# Exercises on a Nanobody Facing a PqqD Family Protein

The target is a PqqD family protein from an Acidobacteriota bacterium, possibly one domain of it. PqqD proteins are best known for binding a precursor peptide during synthesis of the cofactor PQQ. The binder is a nanobody of 114 residues, and both chains are numbered sequentially as shown. Nothing here is tested at the bench: structures and effects on binding alike are a model's predictions.

Target sequence: MSAPQPVVESVRPAQNPLAAWREMEGVVVVISPEDSVLHELNPTAGFIWKHATGERSMEQIAQLLALEFDVDFRTALADTHELVKDLVQKNLLHIRSGSPAEVSRG

Starting nanobody: QVQLVESGGGLVQAEGSLRLSCLVSGDLFNYGALGWYRQAPGKQREFVARIFKNGTTYYADSVRGRFTISKDNSKKTLYLQMGSLQPEDTAVYYCRLEPLRSYWGQGTQVTVSS

Here is the predicted structure of the unmutated complex.
């Protein structure tokens, strides 16, 4: 029986430090460290990527996105969740969380 | 639903000018960047110009100084003013809106005769 997992919005996504990246012409290009595949992130995805420093929750990133782009918070949050899920699956973002073991033992 | 409709394409002589328009329907006009791309026969679609909500613009090197991207927020319309046109500018021009997913128009043909 597995321990409870923290909810996604309570975690802090962080760029994989081994993934090289550059911002070019308003888009972000990230190279996967595992297979050298190039990932182009459009301006919206690039904004989320740049703010995923491990110090911000998904809600905090979505607040910044909503302010930078003329979009409501619920849409910004849904898009942030969607992108973070995709980039974690591709090993481009890592989840940095406080203490999943603390939540599990409480 | 978001729809993008390009207009203003046509046949023009070399060194001529043309203005493309893209009407964006829906509530996402400023969510992400707006841009123009083009695809010549037998080639991959390539970036032409991009404009952000704050007015910042980017251009491909091949068009810098000849093309101007702009937008009218009240009309929800993106523009591309094309000057000093050359035959190599012949392509289908597409407008693009880039929230997390990209939305594309159907394209408008620009043909520059020599």
């Amino acid at each position: 029986m597995s321990a409870p997992q923290p909810v996604v919005e309570s975690v802090r996504p962080a760029q994989n430090p081994l993934a090289a990246w550059r911002e070019m012409e308003g888009v972000v290009v990230v190279i996967s460290p595992e297979d050298s595949v190039l990932h182009e992130l459009n301006p919206t995805a690039g904004f989320i990527w740049k703010h995923a420093t491990g110090e911000r929750s998904m809600e905090q990133i979505a607040q910044l996105l909503a302010l930078e782009f003329d979009v409501d918070f619920r849409t910004a949050l849904a898009d942030t969740h969607e992108l973070v899920k995709d980039l974690v699956q591709k090993n481009l973002l890592h989840i940095r969380s406080g203490s999943p073991a603390e939540v599990s033992r409480g | 639903q978001v729809q993008l409709v390009e207009s203003g394409g046509g046949l023009v002589q070399a060194e001529g000018s043309l203005r493309l328009s893209c009407l964006v329907s829906g509530d996402l006009f400023n969510y992400g960047a707006l841009g123009w791309y083009r695809q010549a026969p037998g080639k991959q679609r390539e970036f032409v110009a991009r404009i952000f909500k704050n007015g910042t613009t980017y251009y491909a090197d091949s068009v810098r100084g000849r093309f101007t991207i702009s937008k009218d927020n009240s009309k929800k319309t993106l523009y591309l003013q094309m000057g000093s046109l050359q035959p190599e500018d012949t392509a289908v021009y597409y407008c693009r809106l880039e929230p997390l997913r990209s939305y594309w128009g159907q394209g408008t043909q620009v043909t520059v005769s020599s």

The site combines a loop at Glu25 and Gly26, a stretch from Asn42 into the helix at Pro43, Thr44 and Ala45, a loop at Phe69, Asp70 and Val71, and a helix bearing Asp79, Glu82 and Leu83. It is partly greasy and distinctly acidic. The nanobody meets it with its three variable loops, CDR1, CDR2 and CDR3. Each step edits the template, meaning the best design so far.

1. Q: In CDR2, the binder's Lys53 packs against the target's Asp70. The edit is p.Lys53Leu, a greasy side chain for a charged one. How does it compare with the starting template?

A: It is far inferior by the score, so the template stands. The model offers no pose it trusts, and no new contacts can be read. A likely factor is that leucine has no positive charge to offer acidic Asp70.

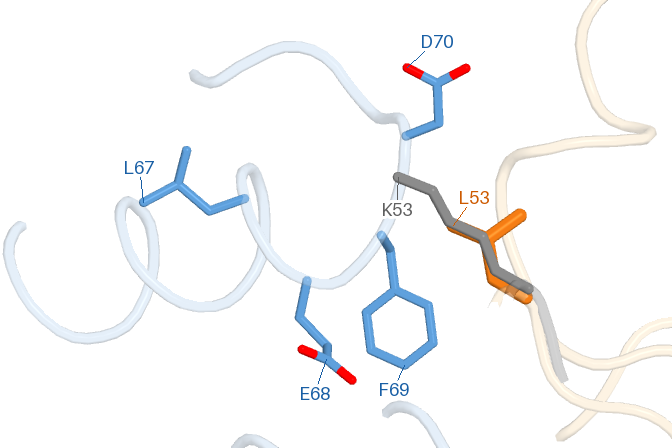
Close-up of p.Lys53Leu laid onto the earlier design's pose, with the old side chain gray, the new one orange and the target's Leu67, Glu68, Phe69 and Asp70 blue. Only one of the repeated predictions is pictured each time, with dashes for its possible hydrogen bonds; the text follows the consensus of the predictions, so the two can differ.

2. Q: Tyr31, in CDR1, packs on the target's Thr44, Leu65, Phe69, Val71 and Asp79, and also hydrogen-bonds to Asp79. What follows from p.Tyr31Met?

A: The edit is strongly disfavored by the calculation, and Tyr31 stays. The variant's placement is too uncertain to interpret. Possibly methionine leaves a nonpolar chain beside Asp79 with nothing to hydrogen-bond to it.

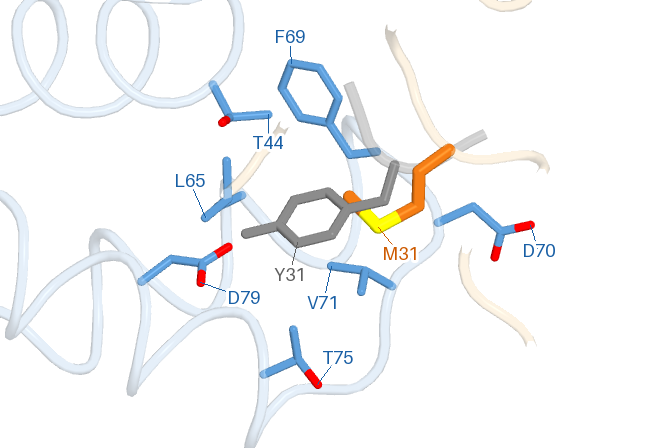
Close-up of p.Tyr31Met with the target's Thr44, Leu65, Phe69, Asp70, Val71, Thr75 and Asp79.

3. Q: The same Tyr31, with the same contacts, now takes the edit p.Tyr31Asp, which is small and negatively charged. Does the site accept it?

A: By the score this one is far inferior, and the template is unchanged. The model settles on no reliable pose. Repulsion is a reasonable inference, since the new acid would sit near the target's own Asp79 and Asp70.

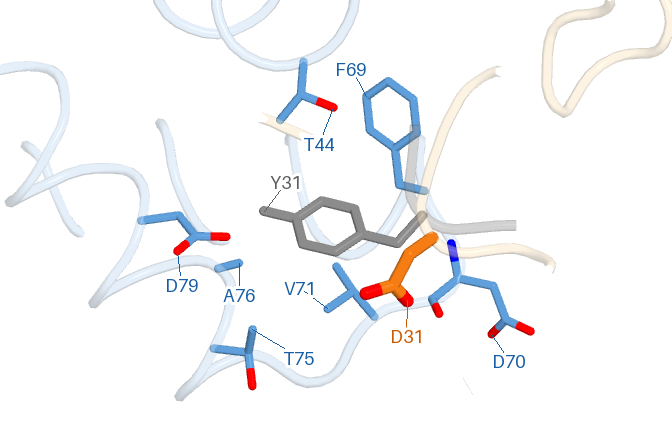
Close-up of p.Tyr31Asp laid onto the earlier design's pose, with the target's Thr44, Phe69, Asp70, Val71, Thr75, Ala76 and Asp79.

4. Q: Pro99, in CDR3, makes a hydrogen bond from its backbone to the target's Asn42. The edit p.Pro99Gln brings in a longer, polar side chain. What changes?

A: The edit is favored by the calculation, and Gln99 joins the template. Its backbone keeps the hydrogen bond to Asn42, while the binder's Leu28, in CDR1, now packs on the target's Val71. That added greasy contact may help, but the contacts at position 99 itself do not explain the gain.

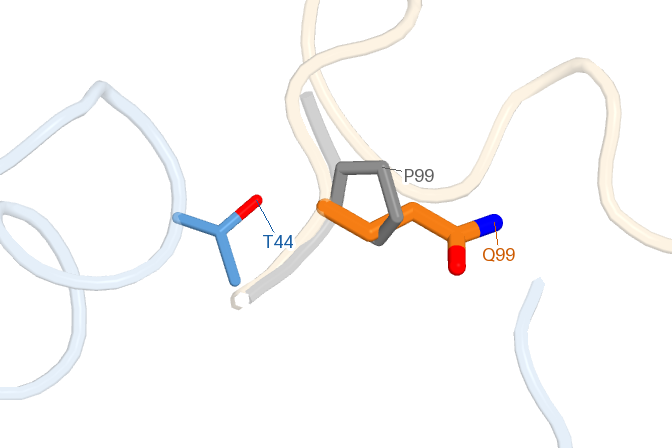
Close-up of p.Pro99Gln with the target's Thr44.

5. Q: Tyr58, in CDR2, packs on the target's Glu25 and Gly26. What does p.Tyr58Glu do there, with an acid in place of an aromatic ring?

A: It is far inferior by the score, and Tyr58 is kept. No dependable pose emerges. Like charges probably matter, because the new glutamate would face the target's Glu25.

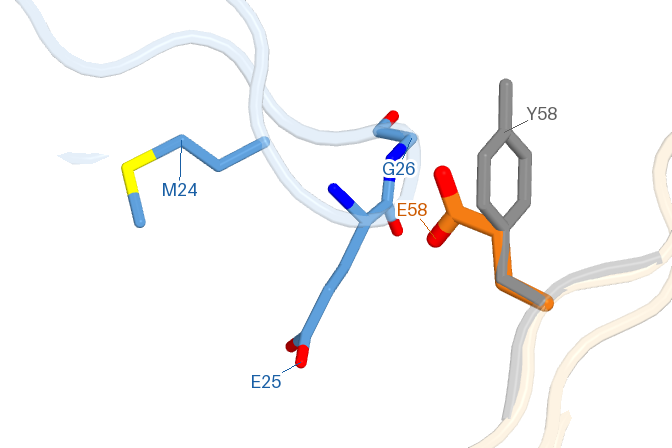
Close-up of p.Tyr58Glu laid onto the earlier design's pose, with the target's Met24, Glu25 and Gly26.

6. Q: Asn30, in CDR1, packs on the target's Asp70. How does the template respond to p.Asn30Ile, which is similar in size but nonpolar?

A: The calculation strongly disfavors it, so Asn30 remains. Ile30 holds no steady contact with the target. Nearby, the binder's Phe29 gains packing on Val71 and Lys53 gains a hydrogen bond to the backbone of Asp70, but Leu28 loses Val71 and Tyr31 loses Leu65. A nonpolar side chain is probably a poor partner for a charged aspartate.

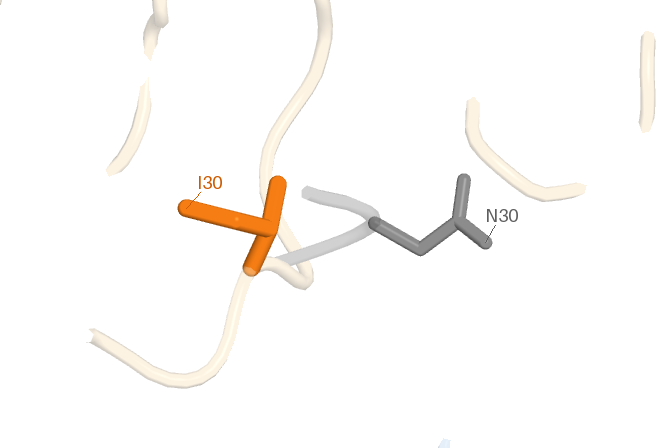
Close-up of p.Asn30Ile, with the old binder laid onto the new pose and no target residue near enough to be drawn.

7. Q: In the current template, Lys53 forms a salt bridge with the target's Asp70, packs on Phe69 and Asp70, and hydrogen-bonds to the backbone of Leu67. Can the aromatic edit p.Lys53Phe replace it?

A: No: the result is far inferior by the score, and lysine stays. The variant has no pose firm enough to read. Phenylalanine might suit Phe69, but it cannot form the salt bridge with Asp70, a probable part of the cost.

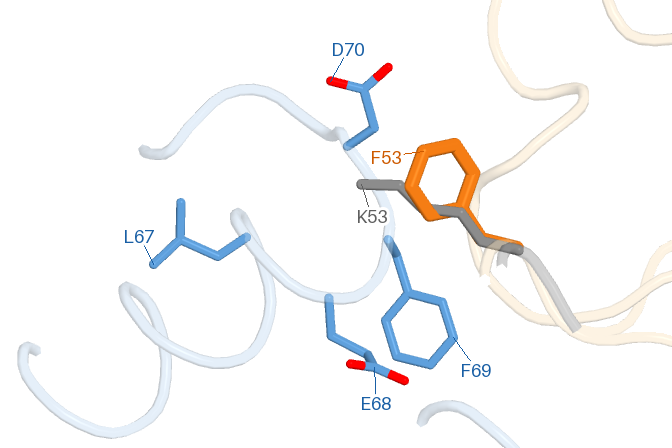
Close-up of p.Lys53Phe with the target's Leu67, Glu68, Phe69 and Asp70.

8. Q: Starting from those same Lys53 contacts, p.Lys53Arg keeps the positive charge and changes the shape that carries it. Is charge enough?

A: Apparently not, as the edit is strongly disfavored by the calculation and is not carried forward. Arg53 still packs on Phe69 and Asp70 and keeps the salt bridge, but the hydrogen bond to the backbone of Leu67 is gone, and the binder's Leu28 no longer packs on Val71. These losses may contribute, though they seem modest for so large a drop.

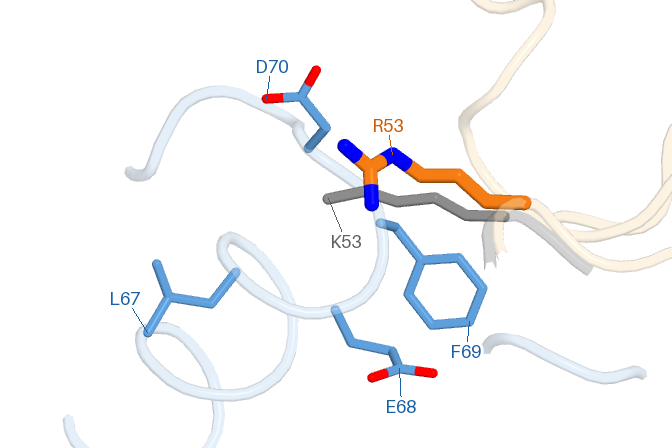
Close-up of p.Lys53Arg with the target's Leu67, Glu68, Phe69 and Asp70.

9. Q: Arg101, in CDR3, forms a salt bridge with the target's Glu82. What happens when p.Arg101Glu reverses its charge?

A: The variant is far inferior by the score, and Arg101 is retained. The model cannot place it with confidence. The simplest inference is that an attraction becomes a repulsion, with two glutamates facing each other.

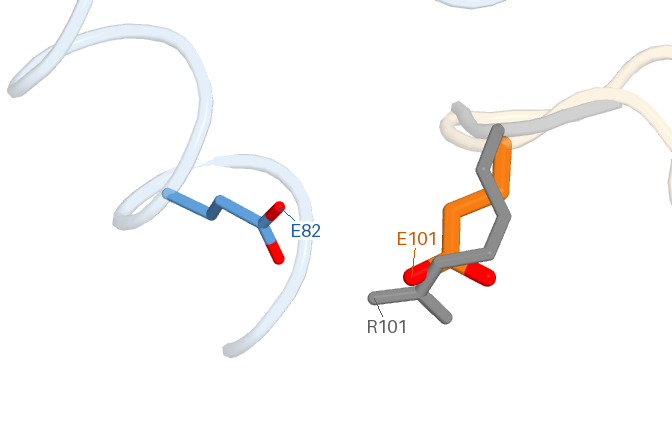
Close-up of p.Arg101Glu laid onto the earlier design's pose, with the target's Glu82.

10. Q: Gly32, in CDR1, has no side chain and only grazes the target's Thr44 and Phe69. Is there a use for the ring introduced by p.Gly32His?

A: The calculation strongly disfavors the ring, and glycine stays in the template. No trustworthy pose is found. The likely trouble is size, if there is little room between this part of the loop and the target.

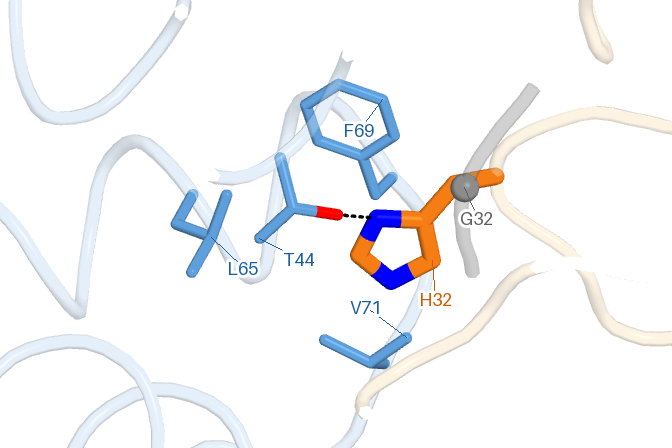
Close-up of p.Gly32His with the target's Thr44, Leu65, Phe69 and Val71.

11. Q: Leu28, in CDR1, packs on the target's Val71. The edit p.Leu28Arg gives up a greasy side chain for a long, positively charged one. Which suits the site better?

A: Arginine is superior by the score and enters the template alongside Gln99. Arg28 makes a salt bridge with the target's Asp72, and it packs on and hydrogen-bonds to Thr75. Asn30 also gains a hydrogen bond, backbone to backbone, with Asp70. A positive charge plausibly fits this acidic neighborhood better than leucine does.

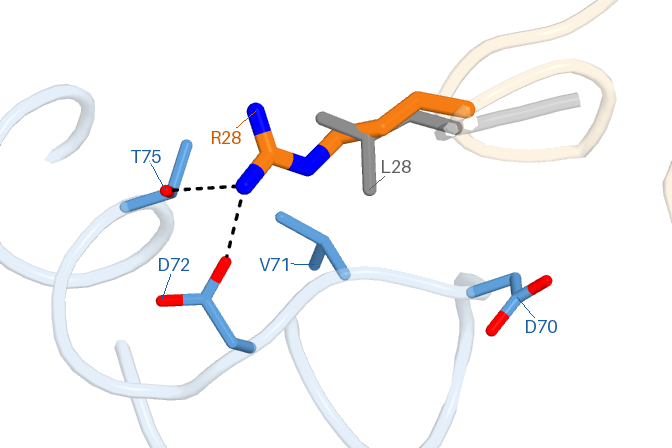
Close-up of p.Leu28Arg with the target's Asp70, Val71, Asp72 and Thr75.

12. Q: With Arg28 in place, the template's Lys53 is modelled packing on the target's Phe69 alone. How does p.Lys53Tyr fare, being aromatic with a polar tip?

A: It proves far inferior by the score, leaving Lys53 where it is. The model gives no pose worth reading. Tyrosine could in principle stack with Phe69, but it lacks the positive charge that lysine can offer nearby Asp70, which may count against it.

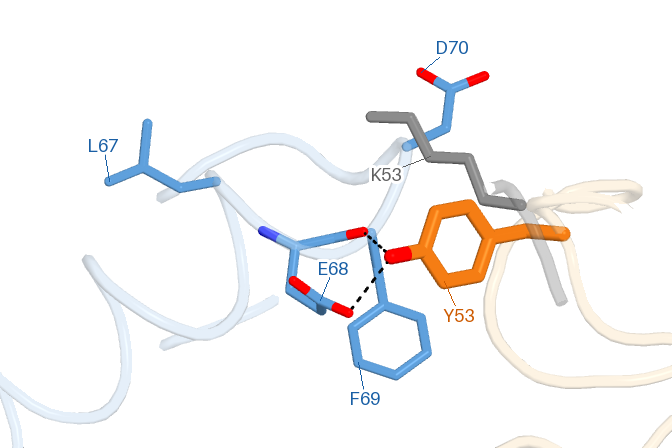
Close-up of p.Lys53Tyr with the target's Leu67, Glu68, Phe69 and Asp70.

13. Q: Tyr31 still packs on the target's Thr44, Leu65, Phe69, Val71 and Asp79 and hydrogen-bonds to Asp79. Does the positive charge of p.Tyr31Lys find a place among these acids?

A: This edit is strongly disfavored by the calculation, and the template does not move. Its pose is unresolved. Charge alone would suggest a good match with Asp79, so the contacts leave this result unexplained.

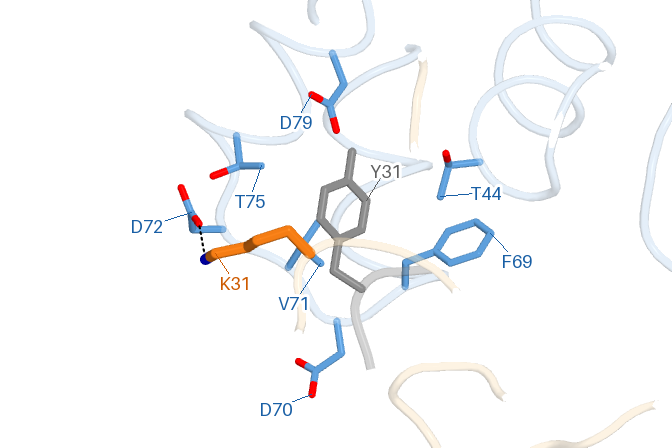
Close-up of p.Tyr31Lys with the target's Thr44, Phe69, Asp70, Val71, Asp72, Thr75 and Asp79.

14. Q: The edit p.Tyr31Gly removes the side chain altogether, and with it the tyrosine's packing and its hydrogen bond to Asp79. What is the effect?

A: The variant is far superior by the score, and Gly31 joins Gln99 and Arg28 in the template. Gly31 merely brushes the target's Phe69, Asp70 and Val71. Lys53 regains its packing and salt bridge with Asp70, while Arg28 loses its bonds to Asp72 and Thr75, and Glu98 loses its packing on Asn42. Perhaps removing the bulk lets Lys53 engage Asp70, but the contacts, with more lost than gained, do not fully account for the size of the improvement.

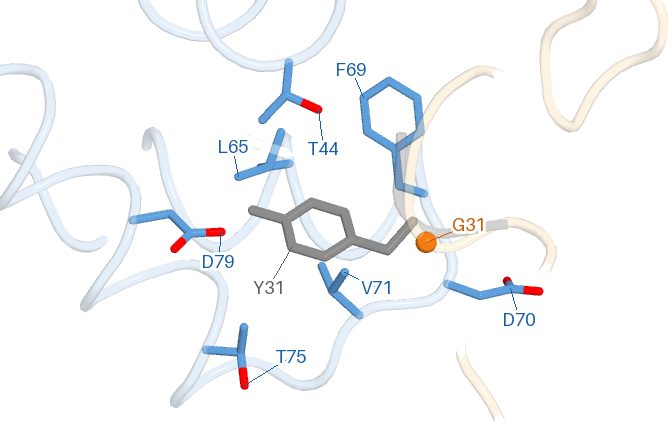
Close-up of p.Tyr31Gly with the target's Thr44, Leu65, Phe69, Asp70, Val71, Thr75 and Asp79.

15. Q: Tyr58 packs on the target's Glu25 and Gly26. The edit p.Tyr58Phe removes only its hydroxyl group. Does that group matter?

A: Hardly, it seems: the two versions are level by the score, and the template keeps tyrosine. Phe58 packs on the same Glu25 and Gly26. The aromatic ring probably does most of the work here.

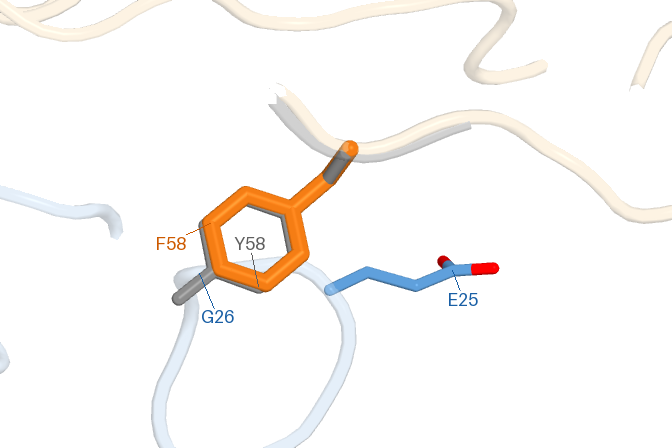
Close-up of p.Tyr58Phe with the target's Glu25 and Gly26.

16. Q: Asn30 packs on the target's Asp70 and shares a backbone-to-backbone hydrogen bond with it. Will p.Asn30Ser, polar but smaller, do as well?

A: It is strongly disfavored by the calculation, and Asn30 stays. The modelled placement is not reliable. Serine's shorter side chain may pack less well on Asp70, although the backbone bond does not in itself require asparagine.

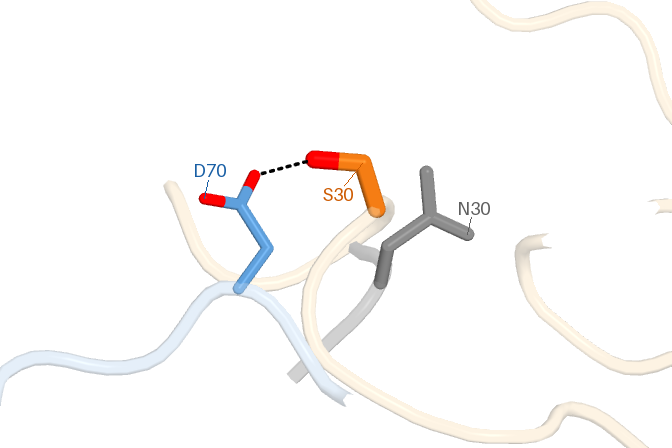
Close-up of p.Asn30Ser with the target's Asp70.

17. Q: Gly32 lies lightly against the target's Thr44 and Phe69. Could the flexible, greasy chain of p.Gly32Met add useful packing?

A: The score puts it far inferior, and the glycine is kept. No credible pose results. Added bulk is again the likeliest problem.

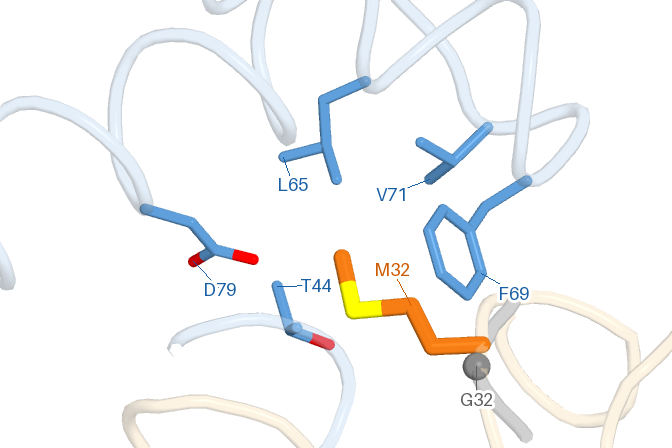
Close-up of p.Gly32Met with the target's Thr44, Leu65, Phe69, Val71 and Asp79.

18. Q: At the same Gly32, with the same faint contacts, p.Gly32Pro adds a compact ring that stiffens the backbone. Is this tolerated?

A: It is not favored by the calculation; the variant falls far below the template, which stays as it is. Here too the pose cannot be trusted. Proline adds bulk and takes away glycine's flexibility, and either could be to blame.

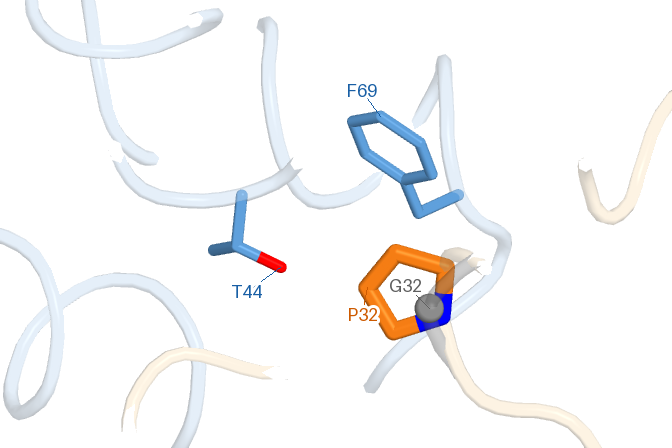
Close-up of p.Gly32Pro with the target's Thr44 and Phe69.

The best design is therefore the starting nanobody with p.Pro99Gln, p.Leu28Arg and p.Tyr31Gly. It is far superior to the start by the score, and its interface is modelled with confidence.

Final nanobody: QVQLVESGGGLVQAEGSLRLSCLVSGDRFNGGALGWYRQAPGKQREFVARIFKNGTTYYADSVRGRFTISKDNSKKTLYLQMGSLQPEDTAVYYCRLEQLRSYWGQGTQVTVSS

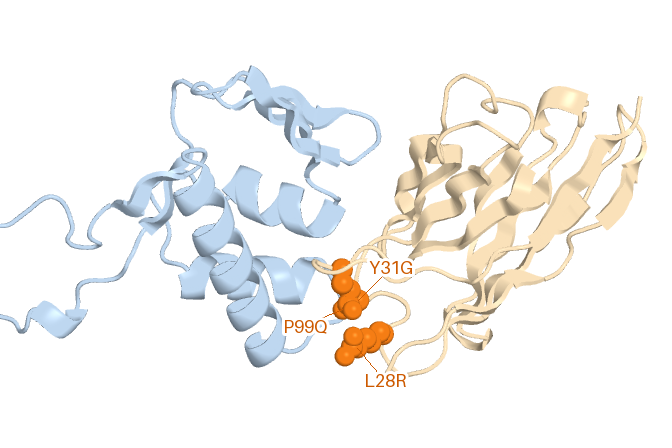
The whole final complex, with the target pale blue, the binder pale orange and the side chains that differ from the start shown as orange spheres.

What does this target want from a binder? Around Asp70, the predictions favor lysine at position 53, where it forms a salt bridge and also packs on Phe69. Leucine, phenylalanine, tyrosine and even arginine are all disfavored, so charge helps but does not suffice. Beside it, asparagine at 30 is preferred to isoleucine or serine.

Near the center of CDR1, small is better. Glycine is favored at 31 over tyrosine, and methionine, aspartate and lysine all do worse than tyrosine, though each was compared before glycine arrived. At 32, histidine, methionine and proline all fail against glycine. Arginine at 28 is favored over leucine, but its modelled bonds disappear once Gly31 is present, so its lasting role is uncertain.

Over Glu25 and Gly26, position 58 needs an aromatic ring, either tyrosine or phenylalanine, and not an acid. Arg50, Phe52 and Ala33 cover Pro43, with Arg50 also hydrogen-bonding to the backbone of Glu25; these three are untested, so their value is inferred from contacts alone.

In CDR3, glutamine at 99 is favored over proline, while the backbone holds Asn42 and Thr44, and Leu100 packs on Ala45, Asp79, Glu82 and Leu83. Position 101 should not be acidic, although the final model no longer shows Arg101 bonded to Glu82. Overall, the predictions favor well-placed positive charge, aromatic packing at the edge and little bulk in the middle of CDR1, and they warn against adding acids to an already acidic site.